# Designing a minibinder for a putative Nostocales restriction endonuclease domain

This site presents exposed strand backbone, hydrophobic side chains and charges of both signs. A binder must cover the nonpolar surface while compensating polar groups for the water they lose. The target is a putative restriction endonuclease domain-containing protein from Nostocales.

Target sequence: MARKHSLRSAKPITIPATGSEPEPDVAIVQPLRTIYRTRHPYPENVFLIIEYSNTSLNKDLDPKKKAYAVAGILEYWVVDLQNHVLKVFRNPVNGSYTDEVTLVDGEISPVSFPEIKISVKRLLT

Starting binder, 91 residues: QETIEGIKNEKFQVIARLSKDPDLNKRKLKLAEILNSQLKGRVRIFLFFPSKKGPIYRFEFRPPDPDKDDDDDDDDLEEFLKEFKKLLELE

Modelled complex:
Amino acid sequence: MARKHSLRSAKPITIPATGSEPEPDVAIVQPLRTIYRTRHPYPENVFLIIEYSNTSLNKDLDPKKKAYAVAGILEYWVVDLQNHVLKVFRNPVNGSYTDEVTLVDGEISPVSFPEIKISVKRLLT
Amino acid sequence: QETIEGIKNEKFQVIARLSKDPDLNKRKLKLAEILNSQLKGRVRIFLFFPSKKGPIYRFEFRPPDPDKDDDDDDDDLEEFLKEFKKLLELE
């Protein structure tokens, strides 16, 4: 029953995005494991996307932010490793996130999983 | 099994695309560890290696059996990280 791991050829899994957007670094999705063997998660299957950034230029992230908001991705985090901040985007409406917060410490919970408490500093260090 | 969709005590799946950057990979694995610790292994984690010369590899880390894991909570993750380091040649 409990398989710890397997080194096998894997099918590509790509989170849908608009245009030429790269695949997300981390996606938290509905647990539809057998479905994901044959198709990518749709935006409706995604609770949270997390991207890591080593640049201080937020304009490099604006195309991803726009694409995810247009797709209706409920929540999008940017871990800005250059500036040591967590940027949080929530509530997509009409192709834009209407809720934006920048955190340097404390705890954060995904909107979909309020019982999960993640230390912001642990994400940034 | 809780649903026909395959949800069996699982809250979500984590899909992480690993890179050739060892620091980013360690951060992604640390995030997976944080999520696993808070949900007592009720998280299914899929890690994908991009490869220039071959297929993308997938690891599946399944939650441990809670009835048998009093002192072994980190063993599955530790074994996974050891094999992962060998695969990526991280030292």
């Amino acid at each position: 029953m409990a398989r710890k791991h397997s080194l096998r050829s894997a099918k590509p899994i790509t989170i849908p995005a608009t245009g030429s957007e790269p695949e997300p670094d981390v996606a938290i999705v509905q647990p539809l494991r057998t479905i994901y063997r044959t198709r990518h998660p749709y935006p409706e299957n995604v609770f949270l996307i997390i991207e890591y950034s080593n640049t201080s230029l937020n304009k490099d992230l604006d195309p991803k932010k726009k694409a995810y908001a247009v797709a209706g991705i409920l929540e999008y985090w940017v871990v800005d490793l250059q500036n040591h901040v967590l940027k949080v985007f929530r509530n997509p409406v009409n192709g834009s996130y209407t809720d934006e917060v920048t955190l340097v410490d404390g705890e954060i919970s995904p909107v979909s999983f309020p019982e999960i408490k993640i230390s912001v500093k642990r994400l940034l260090t | 099994q809780e649903t026909i969709e395959g949800i069996k005590n699982e809250k979500f799946q984590v899909i992480a695309r690993l890179s050739k950057d060892p620091d980013l990979n360690k951060r992604k694995l640390k995030l997976a560890e944080i999520l696993n610790s808070q949900l007592k292994g009720r998280v299914r984690i899929f890690l994908f290696f991009p490869s220039k010369k071959g297929p993308i590899y997938r690891f599946e880390f399944r939650p441990p059996d809670p009835d048998k894991d009093d002192d072994d909570d980190d063993d599955d993750l530790e074994e996974f990280l050891k094999e992962f380091k060998k695969l990526l040649e991280l030292e």

All structures and outcomes here are computed, not measured. Each step mutates the parent, the best binder so far.

## Step 1: leucine 35 to arginine, phenylalanine 59 to tyrosine

Leu35, in the binder's second helix, contacts target Ile116, and Phe59, in its third strand, contacts target His5. What follows from mutating both?

Prediction: The modelled interaction gets far weaker, and the parent stays. No reliable pose emerges. Placing a charge among hydrophobic residues is a plausible cause, though neither mutation is isolated.

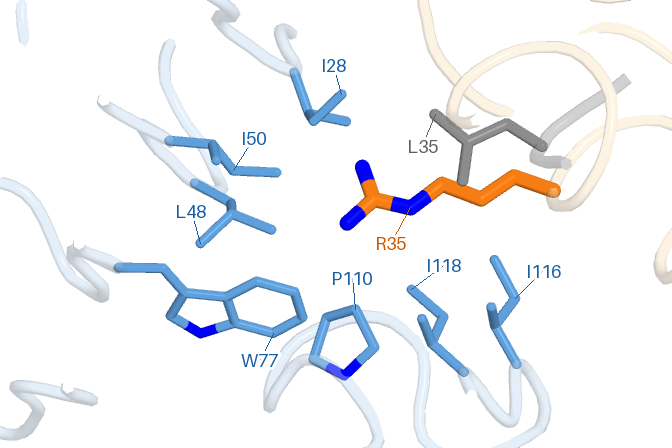
Leucine 35 to arginine near target Ile28, Ile50 and Ile116, with the old side chain gray, the new orange and target residues blue. Dashes in these pictures mark polar contacts in a single prediction; the discussion ignores those that don't recur across predictions.

## Step 2: isoleucine 15 to valine

In the binder's first strand, Ile15 touches target Ile13 and Val29 and pairs with Ala27's backbone. Does one carbon matter?

Prediction: Predicted affinity is far lower, so isoleucine stays. The binder can no longer be placed with confidence, suggesting that the longer side chain supports strand pairing.

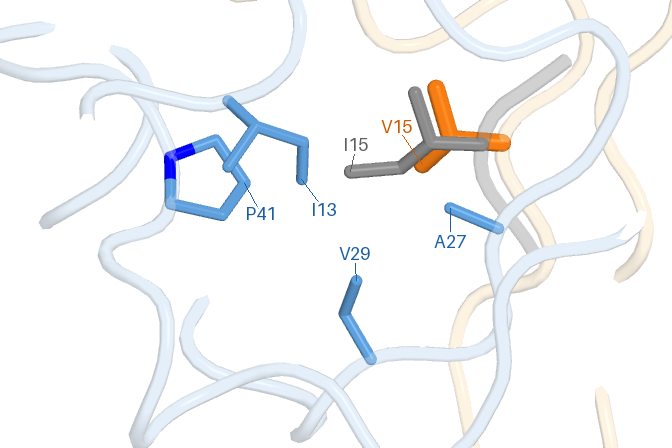
Isoleucine 15 to valine, with target Ile13, Ala27 and Val29.

## Step 3: arginine 27 to histidine

Second-helix Arg27 lies against target Tyr52 and Leu81 and hydrogen-bonds to Leu123's backbone. How does a compact ring compare?

Prediction: Histidine outperforms arginine in silico, giving a new parent. It keeps both packing partners without the hydrogen bond, while binder Asp21 and Leu24 gain contact with target Asn54. The helix may settle more comfortably.

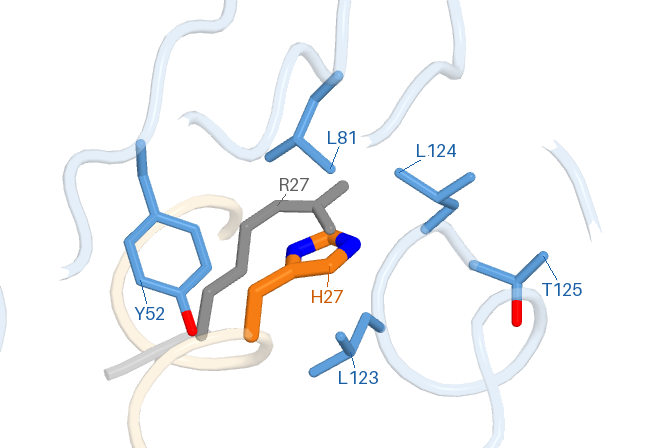
Arginine 27 to histidine, with target Tyr52, Leu81 and Leu123.

## Step 4: glutamine 1 to glutamate, aspartate 21 to histidine, lysine 28 to valine

Binder Gln1 has no lasting contact, and loop residue Asp21 hydrogen-bonds to target Asn54. Helical Lys28 touches target Tyr52 and forms a salt bridge with Asp25. What do the replacements do?

Prediction: This is a poorer predicted binder and is dropped. His21 only grazes target Asn54, and Val28 meets target Val26 and Tyr52. Losing two polar links probably outweighs the new packing.

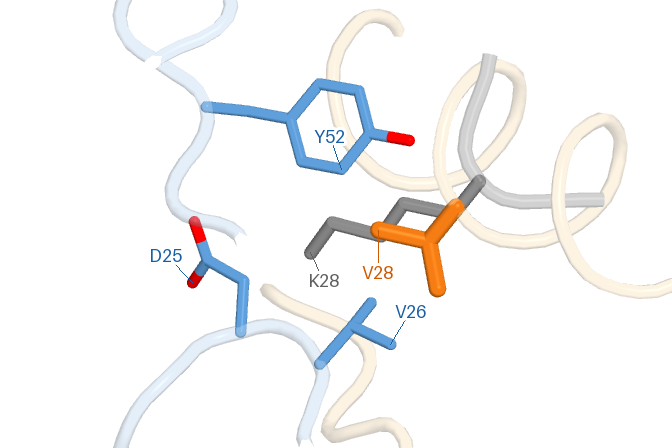
Lysine 28 to valine, with target Asp25, Val26 and Tyr52.

## Step 5: lysine 26 to serine

Second-helix Lys26 has no regular target partner. Does shortening it matter?

Prediction: Predicted affinity is about unchanged, and the parent remains. Serine also lacks a partner, which likely explains the tolerance.

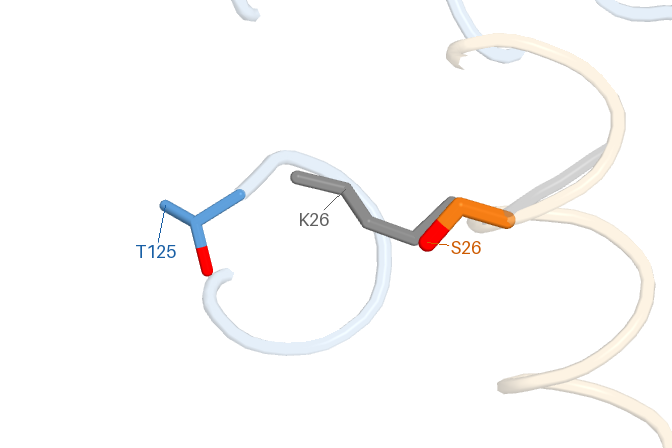
Lysine 26 to serine, with target Thr125.

## Step 6: arginine 17 to histidine, leucine 31 to histidine

First-strand Arg17 touches target Ala10, forms a salt bridge with Glu23 and pairs with Asp25's backbone. Helical Leu31 rests on target Val26. How do histidines fare here?

Prediction: The variant severely underperforms in silico and is discarded. With no dependable pose, lost charge pairing and added polarity at a hydrophobic contact are both possible causes.

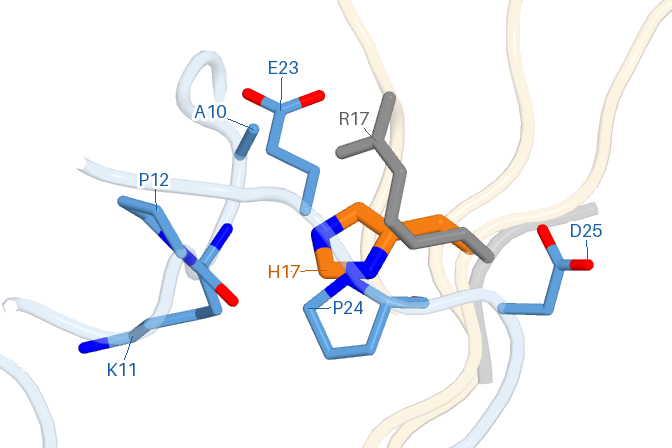
Arginine 17 to histidine, with target Ala10, Glu23 and Asp25.

## Step 7: glutamine 1 to proline, alanine 16 to leucine, serine 37 to glutamate

First-strand Ala16 brushes target Asp25 and Val26, while binder Gln1 and helical Ser37 lack stable contacts. What happens when all three change?

Prediction: The trio is predicted to boost binding and is carried forward. The pose shifts, and Glu37 forms a salt bridge with target Arg122. Pro1 stays unengaged and Leu16 marginal, making the bridge a likely but unproven contributor.

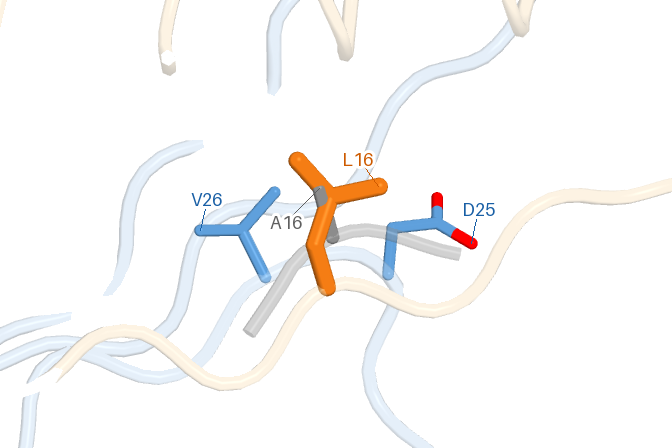
Alanine 16 to leucine, with target Asp25 and Val26.

## Step 8: isoleucine 7 to proline

First-helix Ile7 touches target Arg33. What does proline do here?

Prediction: The modelled interaction holds roughly level, and the parent is retained. Pro7 loses the contact, but in a shifted pose binder Glu10 reaches target Pro31, perhaps compensating.

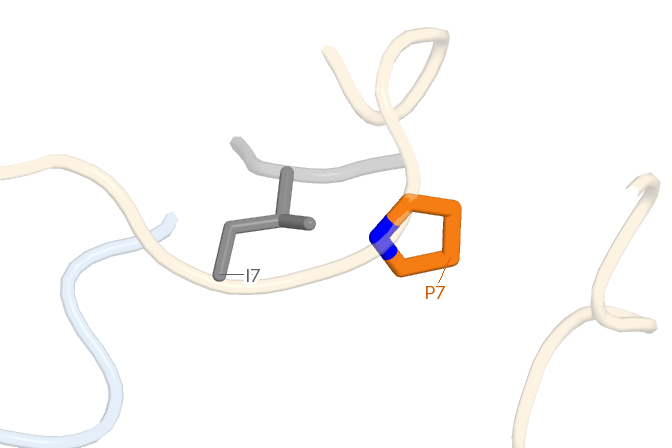
Isoleucine 7 to proline, with the old binder overlaid on the new pose and no target residue near enough to draw.

## Step 9: isoleucine 34 to phenylalanine, phenylalanine 59 to tyrosine, glutamate 79 to arginine

Second-helix Ile34 contacts target Ile118 and Arg122. Binder Phe59 skims target Leu7, and third-helix Glu79 has no steady partner. How do larger residues compare?

Prediction: Predicted affinity is lower, so none is kept. Phe34 retains both partners and Tyr59 meets target Lys4, but binder Ile15 leaves target Tyr36 and Pro41. Added bulk may drive this change of pose.

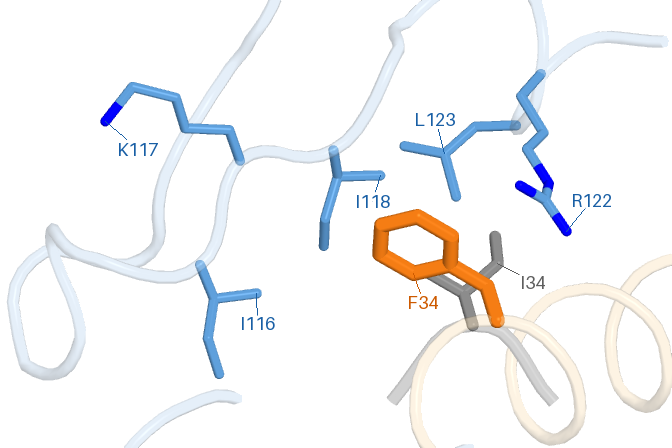
Isoleucine 34 to phenylalanine, with target Ile118 and Arg122.

## Step 10: histidine 27 to isoleucine, phenylalanine 46 to tryptophan

Binder His27 touches target Tyr52 and Leu81; second-strand Phe46 touches target Thr34, Tyr36 and Arg37. What does reshaping both contacts do?

Prediction: The pair is predicted to diminish binding and is set aside. Ile27 keeps its partners, and Trp46 trades target Thr34 for Arg33. Binder Asp21 and Leu24 lose target Asn54, which may explain the decline.

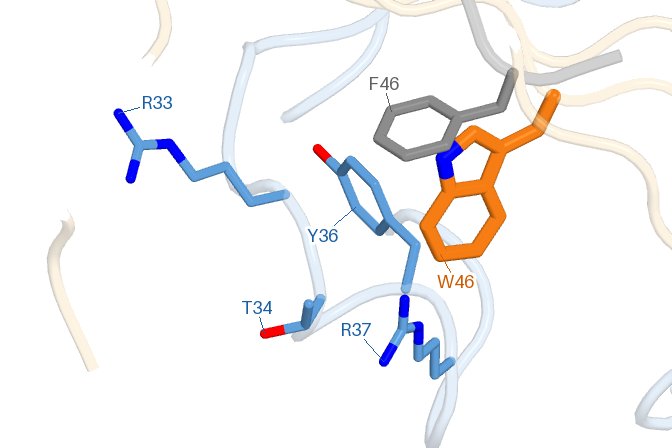
Phenylalanine 46 to tryptophan, with target Arg33, Thr34, Tyr36 and Arg37.

## Step 11: phenylalanine 49 to tyrosine, arginine 58 to glutamate

Second-strand Phe49 makes no lasting contact, while third-strand Arg58 lies against target Arg37. What follows from adding a hydroxyl and reversing a charge?

Prediction: The modelled interaction gets stronger, and this becomes the parent. Glu58 forms salt bridges with target Arg8 and Arg37 and pairs with Arg8's backbone. Tyr49 remains unengaged, so turning repulsion into attraction is the likelier explanation, although it is not tested alone.

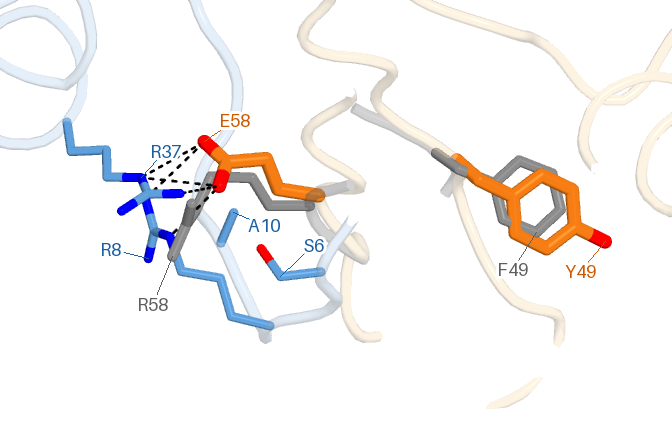
Arginine 58 to glutamate and phenylalanine 49 to tyrosine, with target Arg8 and Arg37.

## Step 12: glutamine 13 to proline

First-strand Gln13 hydrogen-bonds to the target backbone at Val29, Leu32 and Arg33 and also touches Pro31 and Tyr36. How does proline compare?

Prediction: Proline underperforms in silico, so glutamine stays. Pro13 retains target Val29 and Pro31 but loses the rest as the pose shifts, probably because its ring lacks glutamine's reach and amide.

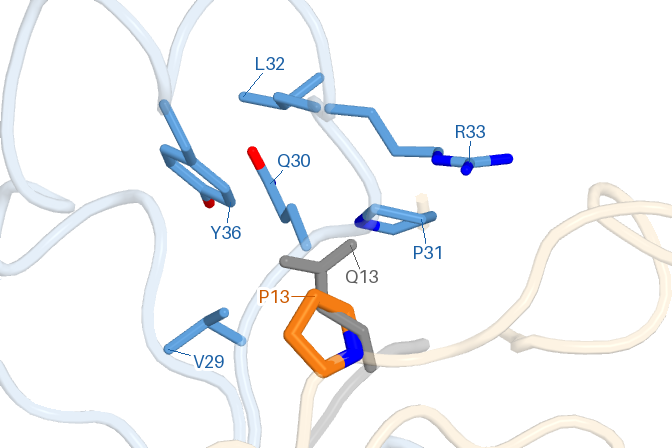
Glutamine 13 to proline, with target Val29, Leu32, Arg33 and Tyr36.

## Step 13: phenylalanine 48 to leucine

Second-strand Phe48 sits against target Ala10 and Ile13. Does the aromatic ring matter?

Prediction: Predicted affinity barely moves, and the parent stands. Leu48 keeps target Ile13 while binder Ile56 picks up target Ala10, so a smaller hydrophobe seems sufficient.

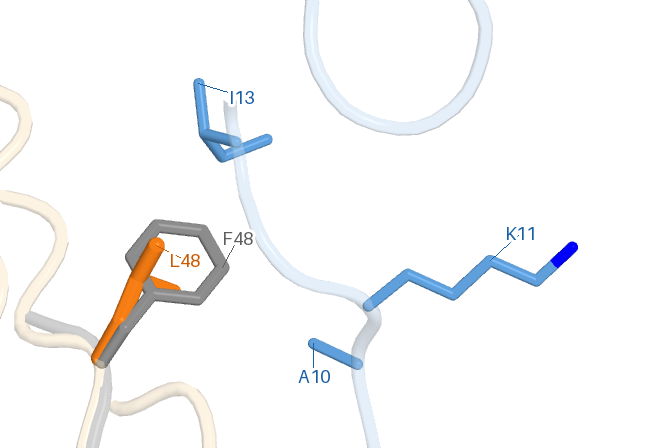
Phenylalanine 48 to leucine, with target Ala10, Lys11 and Ile13.

## Step 14: phenylalanine 59 to aspartate

Binder Phe59 now rests on target Leu7, near the target's basic N-terminus. What does an acid do here?

Prediction: Aspartate makes a poorer predicted binder and is rejected. The pose moves, and Asp59 scarcely reaches target Arg3 and Lys4, apparently too little to replace the hydrophobic contact.

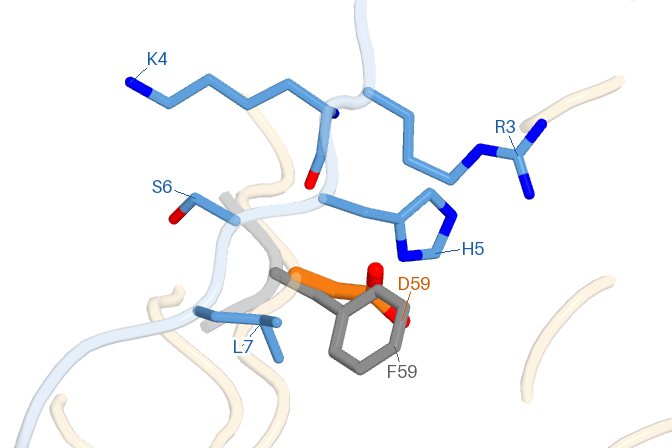
Phenylalanine 59 to aspartate, with target Arg3, Lys4 and Leu7.

## Step 15: leucine 39 to phenylalanine, arginine 44 to threonine

Second-helix Leu39 contacts target Ile116, and second-strand Arg44 lies against the like-charged target Arg33. What comes of changing both?

Prediction: The modelled interaction gets weaker, leaving the parent in place. Phe39 keeps target Ile116, but Thr44 has no steady partner. Lost packing or added bulk may outweigh the relief from repulsion.

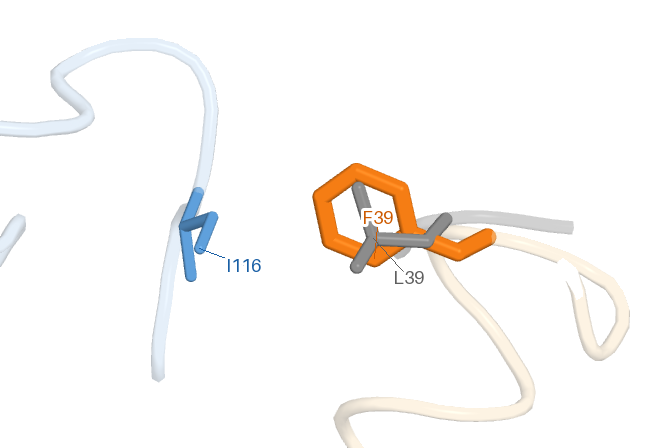
Leucine 39 to phenylalanine, with target Ile116.

## Step 16: glutamine 13 to proline, glutamine 38 to serine, leucine 39 to phenylalanine

Binder Gln13 bonds to target Val29, Leu32 and Arg33. Helical Gln38 and Leu39 touch target Ile116, with Gln38 also bonding to the backbone of target Lys117. How does this combination fare?

Prediction: It underperforms in silico and is not adopted. In a shifted pose, Ser38 keeps only its hydrogen bond and Phe39 adds target Phe113. Pro13 again loses target Leu32 and Arg33, and step 12 suggests that this mutation could suffice.

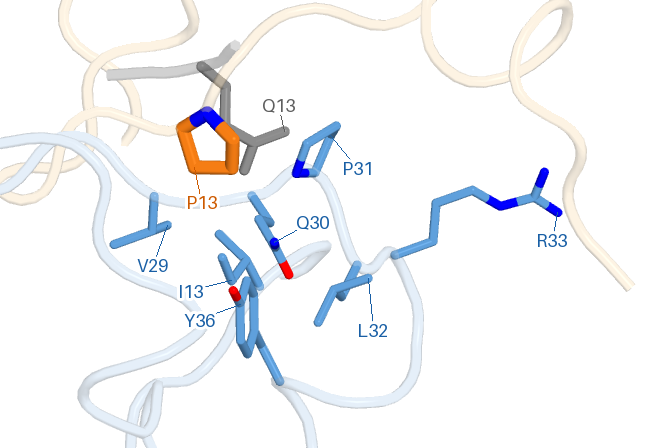
Glutamine 13 to proline, with target Val29, Gln30, Pro31 and Arg33.

## Step 17: phenylalanine 12 to methionine, leucine 24 to isoleucine, lysine 28 to isoleucine

Binder loop residue Phe12 nestles among target Ile28, Phe47, Phe113 and Ile116. Binder Leu24 touches target Asn54, and binder Lys28 pairs with target Asp25. What do these nonpolar replacements do?

Prediction: They are predicted to diminish binding, and the parent stays. The pose shifts and Met12 keeps only target Ile28 and Phe113. Binder Ile24 adds target Tyr52, while binder Ile28 cannot form the salt bridge. Reduced aromatic packing and lost charge pairing may both contribute.

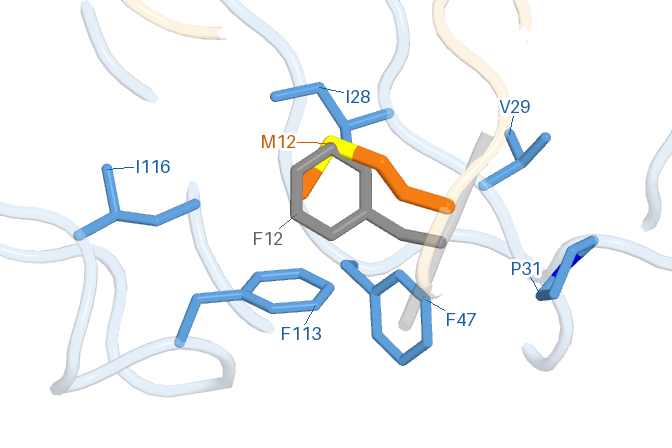
Phenylalanine 12 to methionine, with target Ile28, Phe47, Phe113 and Ile116.

## The resulting design and what the target favors

The best design comes from step 11 and is a far better predicted binder than the start. It carries the mutations of steps 3, 7 and 11: Pro1, Leu16, His27, Glu37, Tyr49 and Glu58.

Final sequence: PETIEGIKNEKFQVILRLSKDPDLNKHKLKLAEILNEQLKGRVRIFLFYPSKKGPIYEFEFRPPDPDKDDDDDDDDLEEFLKEFKKLLELE

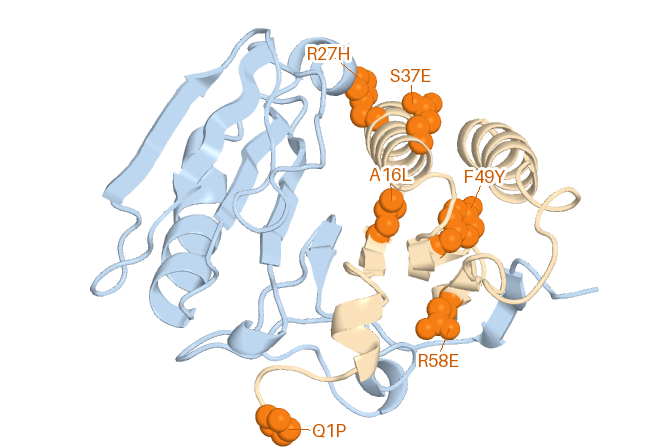
The final complex, with the target pale blue, the binder pale orange and side chains that differ from the start as orange spheres.

The predictions favor a first strand paired with target Asp25, Ala27 and Val29. Single mutations support isoleucine at binder position 15, glutamine at 13, histidine over arginine at 27 and phenylalanine over aspartate at 59.

Combined mutations suggest, less firmly, an aromatic residue at binder position 12 and aliphatic ones at 31, 34, 35 and 39. They also favor complementary polar groups: binder Arg17 and Lys28 near target Asp25, binder Asp21 near target Asn54, and glutamates at 37 and 58 facing target arginines. Binder positions 7, 26 and 48 tolerate the replacements tried.

The predictions argue against shortening Ile15, putting proline at 13, placing charged or polar groups on hydrophobic contacts, and trading salt bridges for nonpolar packing.